Student: The target is a bacterial DUF1273 family protein: MNKKVFISGSISIKRLPKEALKSIDKIISKKFEILVGDARGVDSLVQRYCASRGYYNVKVYSIYDIPRNKISDKFRFEKVEVTESVRRKRESERQQAKDQAMTRDCDYCLVIWNGKSKGSYANILRAKELKKGLKVVINN

The starting nanobody, numbered sequentially along its chain, is: DVQLVESGGGLVQPGGSLRLSCAASESIPPSQPMAWYRQGPGEQRELVAVIISPGLPVYADSVKGRFTISRDNAKNMVYLLMSNLRPEDTAVYYCNRLNGTPWGQGTQVTVSS

Predicted structure:
């Protein structure tokens, strides 16, 4: 009963597709914990959807002390520590630490992907490498 | 650069089927994701289906249940089996490595009564 689902996706997505909403509804019905980032796009949309359903078994990950986006005070927060060498890298590379942590922490991954974004593709590959349960939803 | 040649398009009635083929000029590693895209008139090219890894095909919602992507590594071929075609499927279809360049000429699919 303590299964965890890492939900991620492209920052350019403006609406969650129906297939993604159905998957999130299943996660909610099973009372699984949702692990999600603090970005705009899919991260924020998932948080808003969960809050609209009154579902607060959600943990928001960030590399920052104050997450960029945490939609509800009722969500939990996990700060991901980054090493000194990672701290000096580009923003996109620094954000990988958060995705790596969530992939390791989860049992299942749901990726809502525009078919182009490199971050979402990296999450797909990481889930495969770590042999996590994986579902990919394409939203063009 | 690997050259990719699409074929199998044509004019078909709604509800019909077509099988598109993509011939690669040289072998493509089995681990390389291969995809089909399509582009309608005045529209942006969109991803239709991708084989991310063996046994992991992924489809755009608009074609799920109607289209099947497959590949034959021994023949350097990628296929798209399209069934129950609709007028909205009318487009030029392209094969490529996921996020790859360059693009081939594509193959036109027209669904019209």
């Amino acid at each position: 009963m303590n299964k965890k689902v890492f939900i991620s996706g492209s920052i350019s997505i403006k609406r969650l597709p129906k297939e993604a909403l159905k998957s999130i509804d299943k996660i909610i019905s099973k009372k699984f914990e949702i692990l999600v980032g603090d970005a705009r796009g899919v991260d924020s949309l998932v948080q808003r959807y969960c809050a609209s359903r009154g579902y607060y078994n959600v943990k928001v990950y960030s590399i920052y002390d104050i997450p960029r986006n945490k939609i509800s005070d009722k969500f939990r927060f996990e700060k991901v520590e980054v090493t000194e060498s990672v701290r000096r890298k580009r923003e996109s590379e620094r954000q990988q630490a958060k995705d790596q942590a969530m992939t390791r922490d989860c049992d299942y991954c749901l990726v809502i992907w525009n078919g182009k974004s490199k971050g979402s593709y990296a999450n797909i590959l990481r889930a495969k490498e770590l042999k996590k349960g994986l579902k990919v939803v394409i939203n063009n | 650069d690997v050259q990719l040649v699409e074929s199998g398009g044509g004019l078909v009635q709604p509800g019909g089927s077509l099988r598109l083929s993509c011939a690669a000029s040289e072998s493509i590693p089995p681990s390389q994701p291969m995809a089909w895209y399509r582009q309608g008139p005045g529209e942006q090219r969109e991803l239709v289906a991708v084989i991310i890894s063996p046994g992991l095909p992924v489809y755009a919602d608009s074609v799920k249940g109607r289209f099947t992507i497959s590949r034959d590594n021994a023949k350097n071929m990628v296929y798209l089996l399209m069934s129950n075609l609709r007028p909205e499927d009318t487009a030029v279809y392209y094969c490529n490595r996921l996020n790859g360049t360059p693009w081939g000429q594509g193959t036109q699919v027209t669904v019209s009564s």

Tutor: All the structures and binding outcomes here are computed predictions, not measurements.

Student: How would binding shift if the binder took on S53T, in CDR2?

Tutor: It would probably not shift. Serine rests against the target's K128, while threonine only grazes K128 and L125. The extra methyl group seems to find nothing useful to do, so the starting design stays.

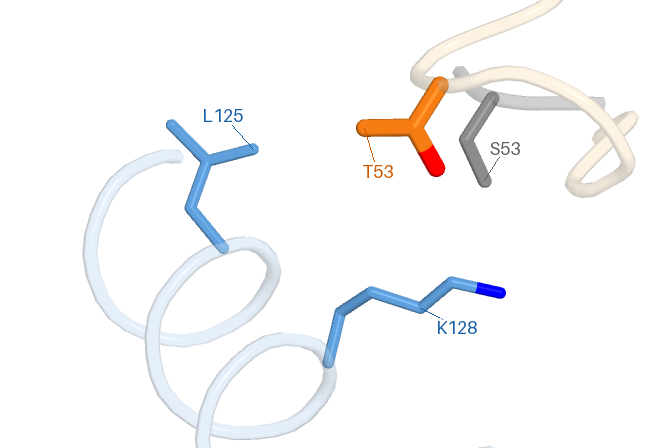
S53T near the target's L125 and K128, with the old side chain gray, the new one orange and target residues blue. Dashes in these pictures mark polar contacts in a single prediction; the description keeps to bonds found in a majority of the models.

Student: Would you expect its neighbour's replacement, I52E, to destabilise the complex?

Tutor: Yes, likely severely. Isoleucine lies against I124 on a target helix, whereas the glutamate mutant has no reliable predicted pose. A plausible reason is the cost of pressing a charged group against a nonpolar surface.

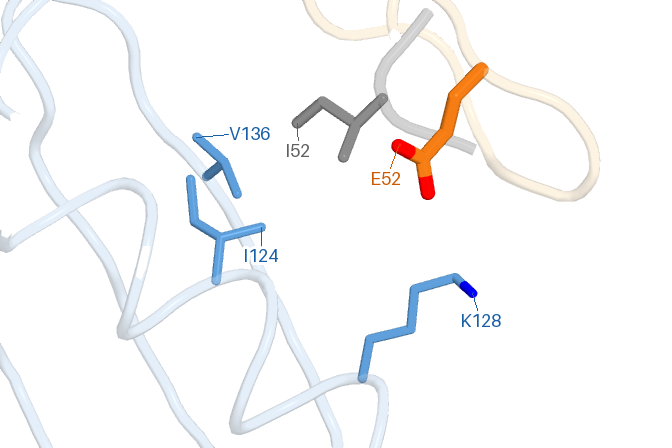
I52E laid onto the earlier design's pose, with the target's I124, K128 and V136.

Student: Were the binder to carry S53G and Y59W, both in CDR2, how would it fare?

Tutor: Likely far worse than the starting design. S53 touches the target's K128 and Y59 brushes its I138, but this mutant cannot be placed with confidence. Glycine may loosen the loop, or tryptophan may be too bulky; the two effects cannot be separated.

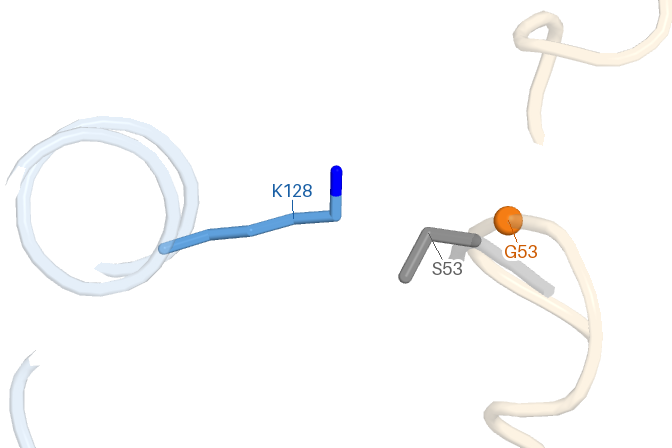
S53G laid onto the earlier design's pose, with the target's K128.

Student: What would N99F, in CDR3, do to binding?

Tutor: It would probably strengthen it greatly. Asparagine hardly reaches the target's G115 and K116, while phenylalanine nestles against W113, K116, K118 and Y121. Two aromatic rings and the hydrocarbon stems of two lysines plausibly make a good seat for a flat, nonpolar ring. Elsewhere, binder L47 gains contact with the target's W113 and binder L56 with its K128, though I52 leaves the target's I124. This becomes the best design so far.

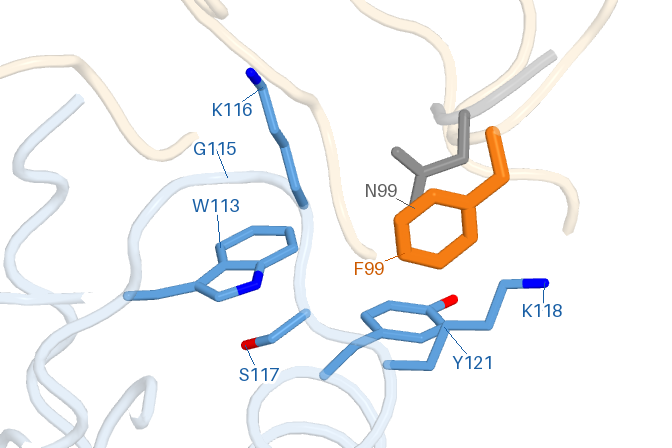
N99F with the target's W113, G115, K116, S117, K118 and Y121.

Student: Would following that with F99L destabilise the complex?

Tutor: Yes, it likely would. Leucine keeps the target's W113, K116 and Y121 but misses K118, suggesting that a smaller nonpolar side chain fills the site less fully. In CDR2, I52 moves from the target's Y121 to I124 and K128, and L56 loses K128. F99 stays.

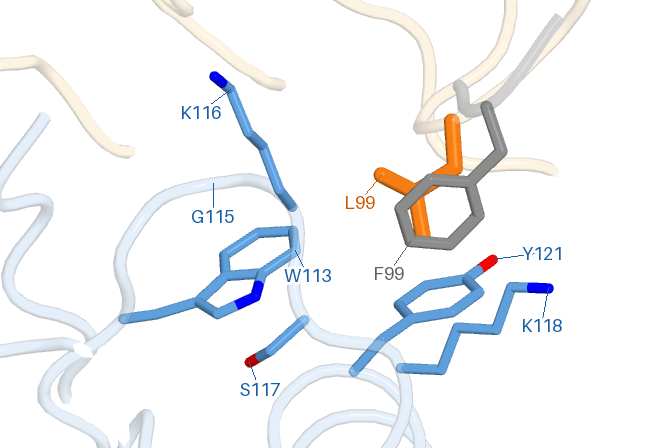
F99L with the target's W113, G115, K116, S117, K118 and Y121.

Student: How would a mutant with P33L, in CDR1, compare with the best design so far?

Tutor: It would likely do worse. Both residues lie against the target's Y121, so that contact does not explain the drop. CDR2 rearranges as it does with F99L, and proline's rigidity may help hold the neighbouring loops in place.

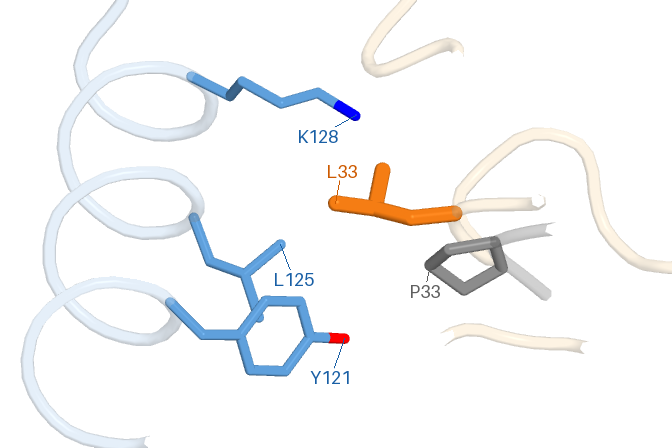
P33L with the target's Y121, L125 and K128.

Student: How would binding change with I52S and F99R together?

Tutor: It would likely weaken sharply. In the best design so far, I52 sits against the target's W113 and Y121; serine merely skims Y121 and L125. Arginine keeps only K116 of phenylalanine's partners and brings a positive charge near the target's lysines. The pose shifts, bringing binder V50 onto W113 and Y121 but breaking the salt bridge from binder K64 to target E19. Either replacement could be responsible.

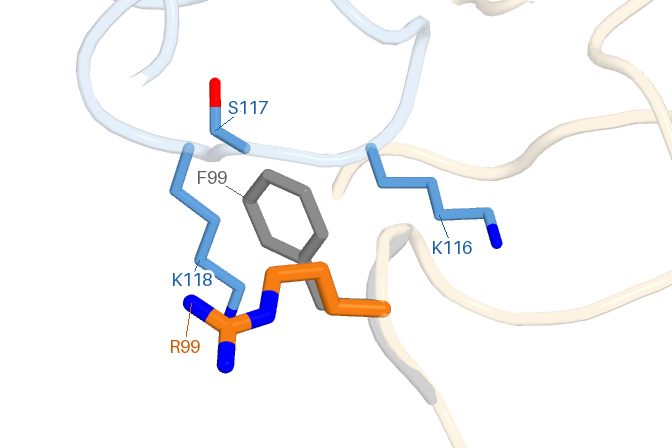
F99R with the target's K116, S117 and K118, the old binder laid onto the new pose.

Student: Would you expect F99H to make the complex less stable?

Tutor: Yes, likely much less. Histidine touches the target's W113, K116 and Y121 but not K118, and binder L56 loses the target's K128. Leucine has the same partners at position 99 and suffers less, so histidine's polarity probably adds to the cost. An aromatic ring alone seems insufficient.

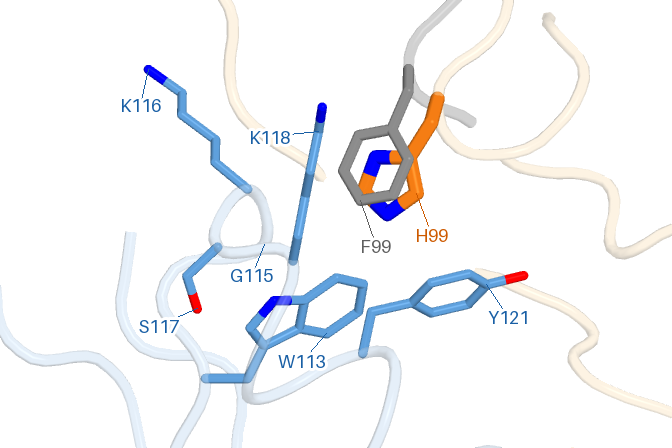
F99H with the target's W113, G115, K116, S117, K118 and Y121.

Student: And how would the binder fare with F99I?

Tutor: Likely far worse than with phenylalanine. Of the former partners on the target, only Y121 remains. Isoleucine is as nonpolar as leucine but branches next to the backbone, which may keep it from reaching into the site. New backbone hydrogen bonds linking binder S31 and I52 to the target's K128 do not make up the loss.

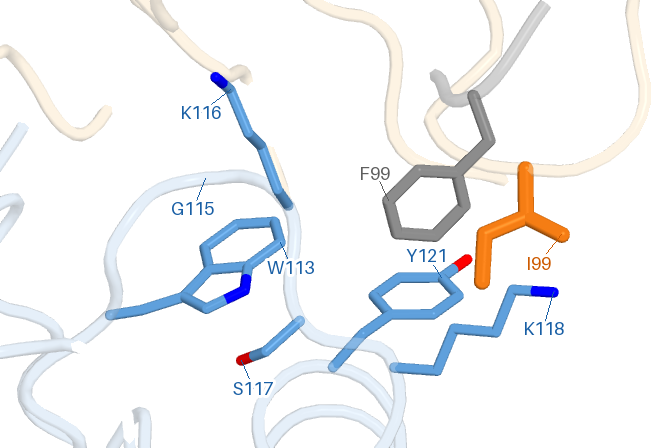
F99I with the target's W113, G115, K116, S117, K118 and Y121.

Student: How would binding shift if the binder took on V58L, in CDR2?

Tutor: It would probably strengthen. Valine contacts V136 and I138 on a target strand, while leucine keeps only V136, so the contacts do not explain the gain. The longer side chain may simply fit this nonpolar surface more snugly. The best design so far now carries N99F and V58L.

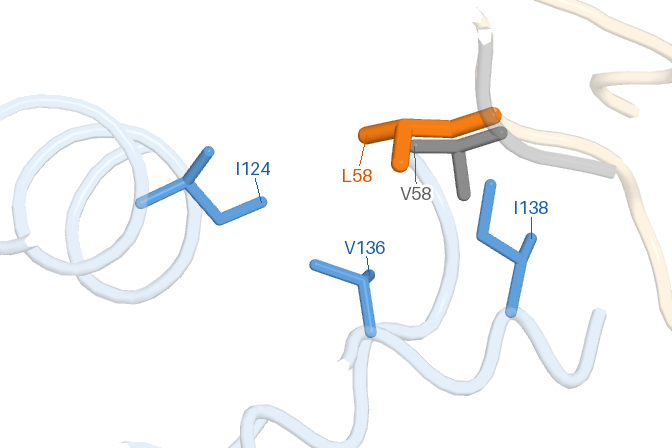
V58L with the target's I124, V136 and I138.

Student: With L58 in place, would F99H destabilise the complex?

Tutor: Yes, it is likely greatly destabilised. Histidine now forms a hydrogen bond to the backbone of the target's K116, giving up phenylalanine's packing on W113, K116, K118 and Y121. Binder D61 also loses its backbone hydrogen bond with the target's I138. One polar bond appears a poor exchange for a well-seated ring.

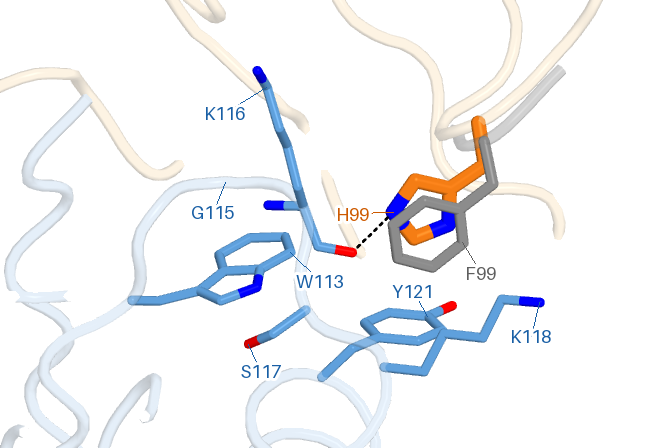
F99H in the L58 design, with the target's W113, G115, K116, S117, K118 and Y121.

Student: Were the binder to carry L98A, in CDR3, how would it fare?

Tutor: Likely on par with the best design so far. Leucine touches the target's W113 and Y121, and alanine only Y121. Meanwhile, binder I52 picks up the target's I124 and L125, and S53 its K128, which may compensate. With no clear gain, L98 stays.

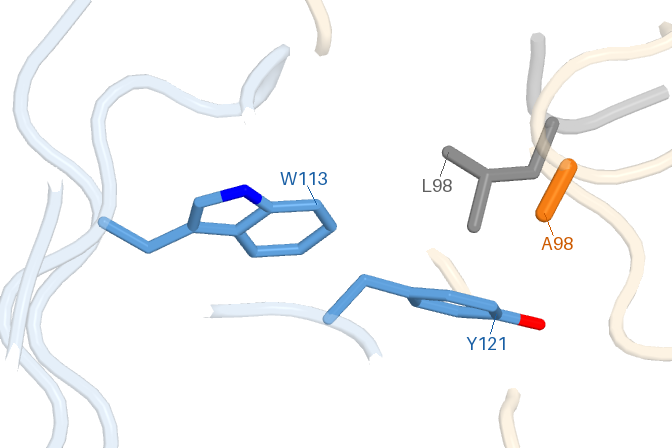
L98A with the target's W113 and Y121.

Student: What would L56F in CDR2, together with F99N, do to binding?

Tutor: It would likely weaken it. At position 56, leucine touches only the target's K128, while phenylalanine also reaches I124 and L134. At 99, asparagine trades the ring's packing for a hydrogen bond to the backbone of the target's K116. Given the earlier results at 99, that is the likelier source of the loss. Neither replacement is kept.

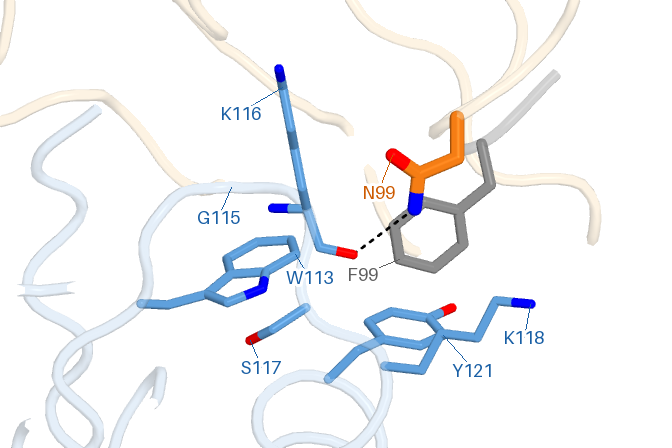
F99N with the target's W113, G115, K116, S117, K118 and Y121.

Student: Would you expect S53Q to destabilise the complex?

Tutor: No, stability likely stays about the same. In this design serine forms a hydrogen bond with the target's K128, whereas glutamine barely reaches it. That bond seems to be worth little, perhaps because water can replace it. S53 stays.

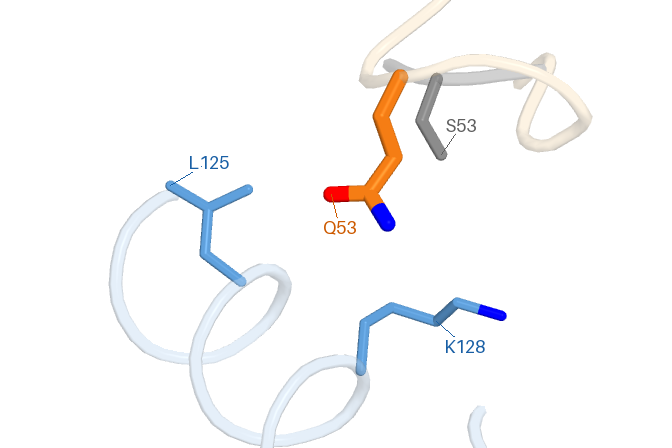
S53Q with the target's L125 and K128.

Student: How would the binder fare with G55D and L56F, both in CDR2?

Tutor: Likely better than the best design so far. Glycine has no lasting target contact, and aspartate just brushes the target's K128, where opposite charges may help. Phenylalanine again extends leucine's contact with K128 to the target's I124 and L134. Binder K64 loses its salt bridge with target E19, but binder D61 also escapes that residue's like charge. The broader packing is a plausible cause, though neither replacement is tested alone. Both are kept.

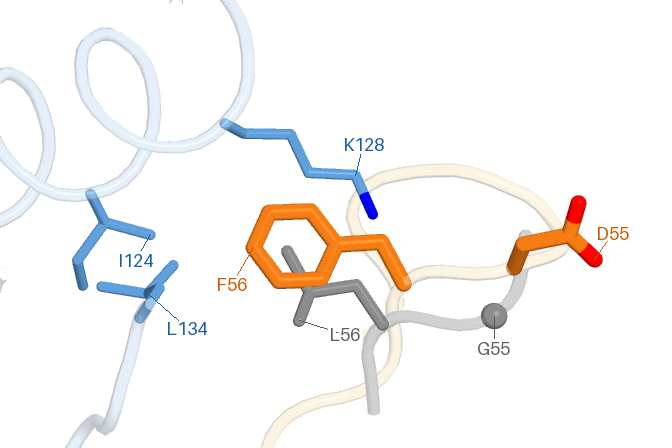
L56F and G55D with the target's I124, K128 and L134.

Student: Which design comes out best overall?

Tutor: That one, carrying G55D, L56F, V58L and N99F. It has a confidently modelled interface and is predicted to bind far better than the starting design.

Its sequence is: DVQLVESGGGLVQPGGSLRLSCAASESIPPSQPMAWYRQGPGEQRELVAVIISPDFPLYADSVKGRFTISRDNAKNMVYLLMSNLRPEDTAVYYCNRLFGTPWGQGTQVTVSS

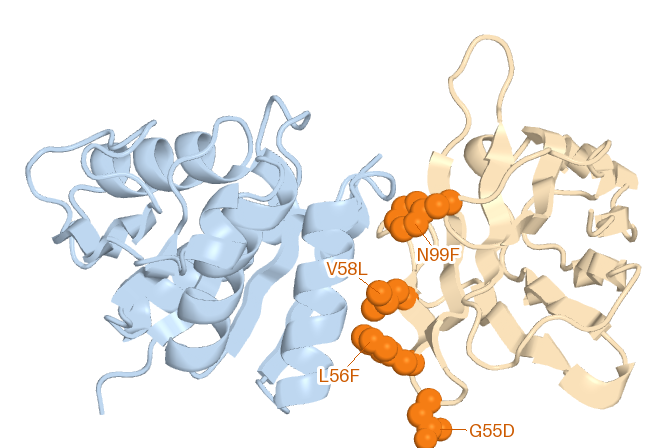
The whole final complex, with the target pale blue, the binder pale orange and side chains that differ from the start as orange spheres.

Student: So what does this target want from a binder?

Tutor: The predictions favor nonpolar packing over two neighbouring patches. On the first, formed by the target's W113, K116, K118 and Y121, they favor phenylalanine at binder position 99 over every alternative tried. Binder I52 and L98 also lie against Y121, although 98 tolerates alanine.

On the second, they favor leucine at binder position 58, against the target's I124 and V136, and phenylalanine at 56, against I124, K128 and L134, the latter in combination with D55. The framework completes the modelled interface: E46 touches the target's N140, L47 packs on its W113, G115 and I138, and backbone hydrogen bonds join L47 to N140 and D61 to I138.

Binder position 53 accepts serine, threonine or glutamine with little predicted change. The predictions argue against glutamate at 52, leucine in place of P33, the pairing of S53G with Y59W, and polar, charged or smaller nonpolar side chains at 99.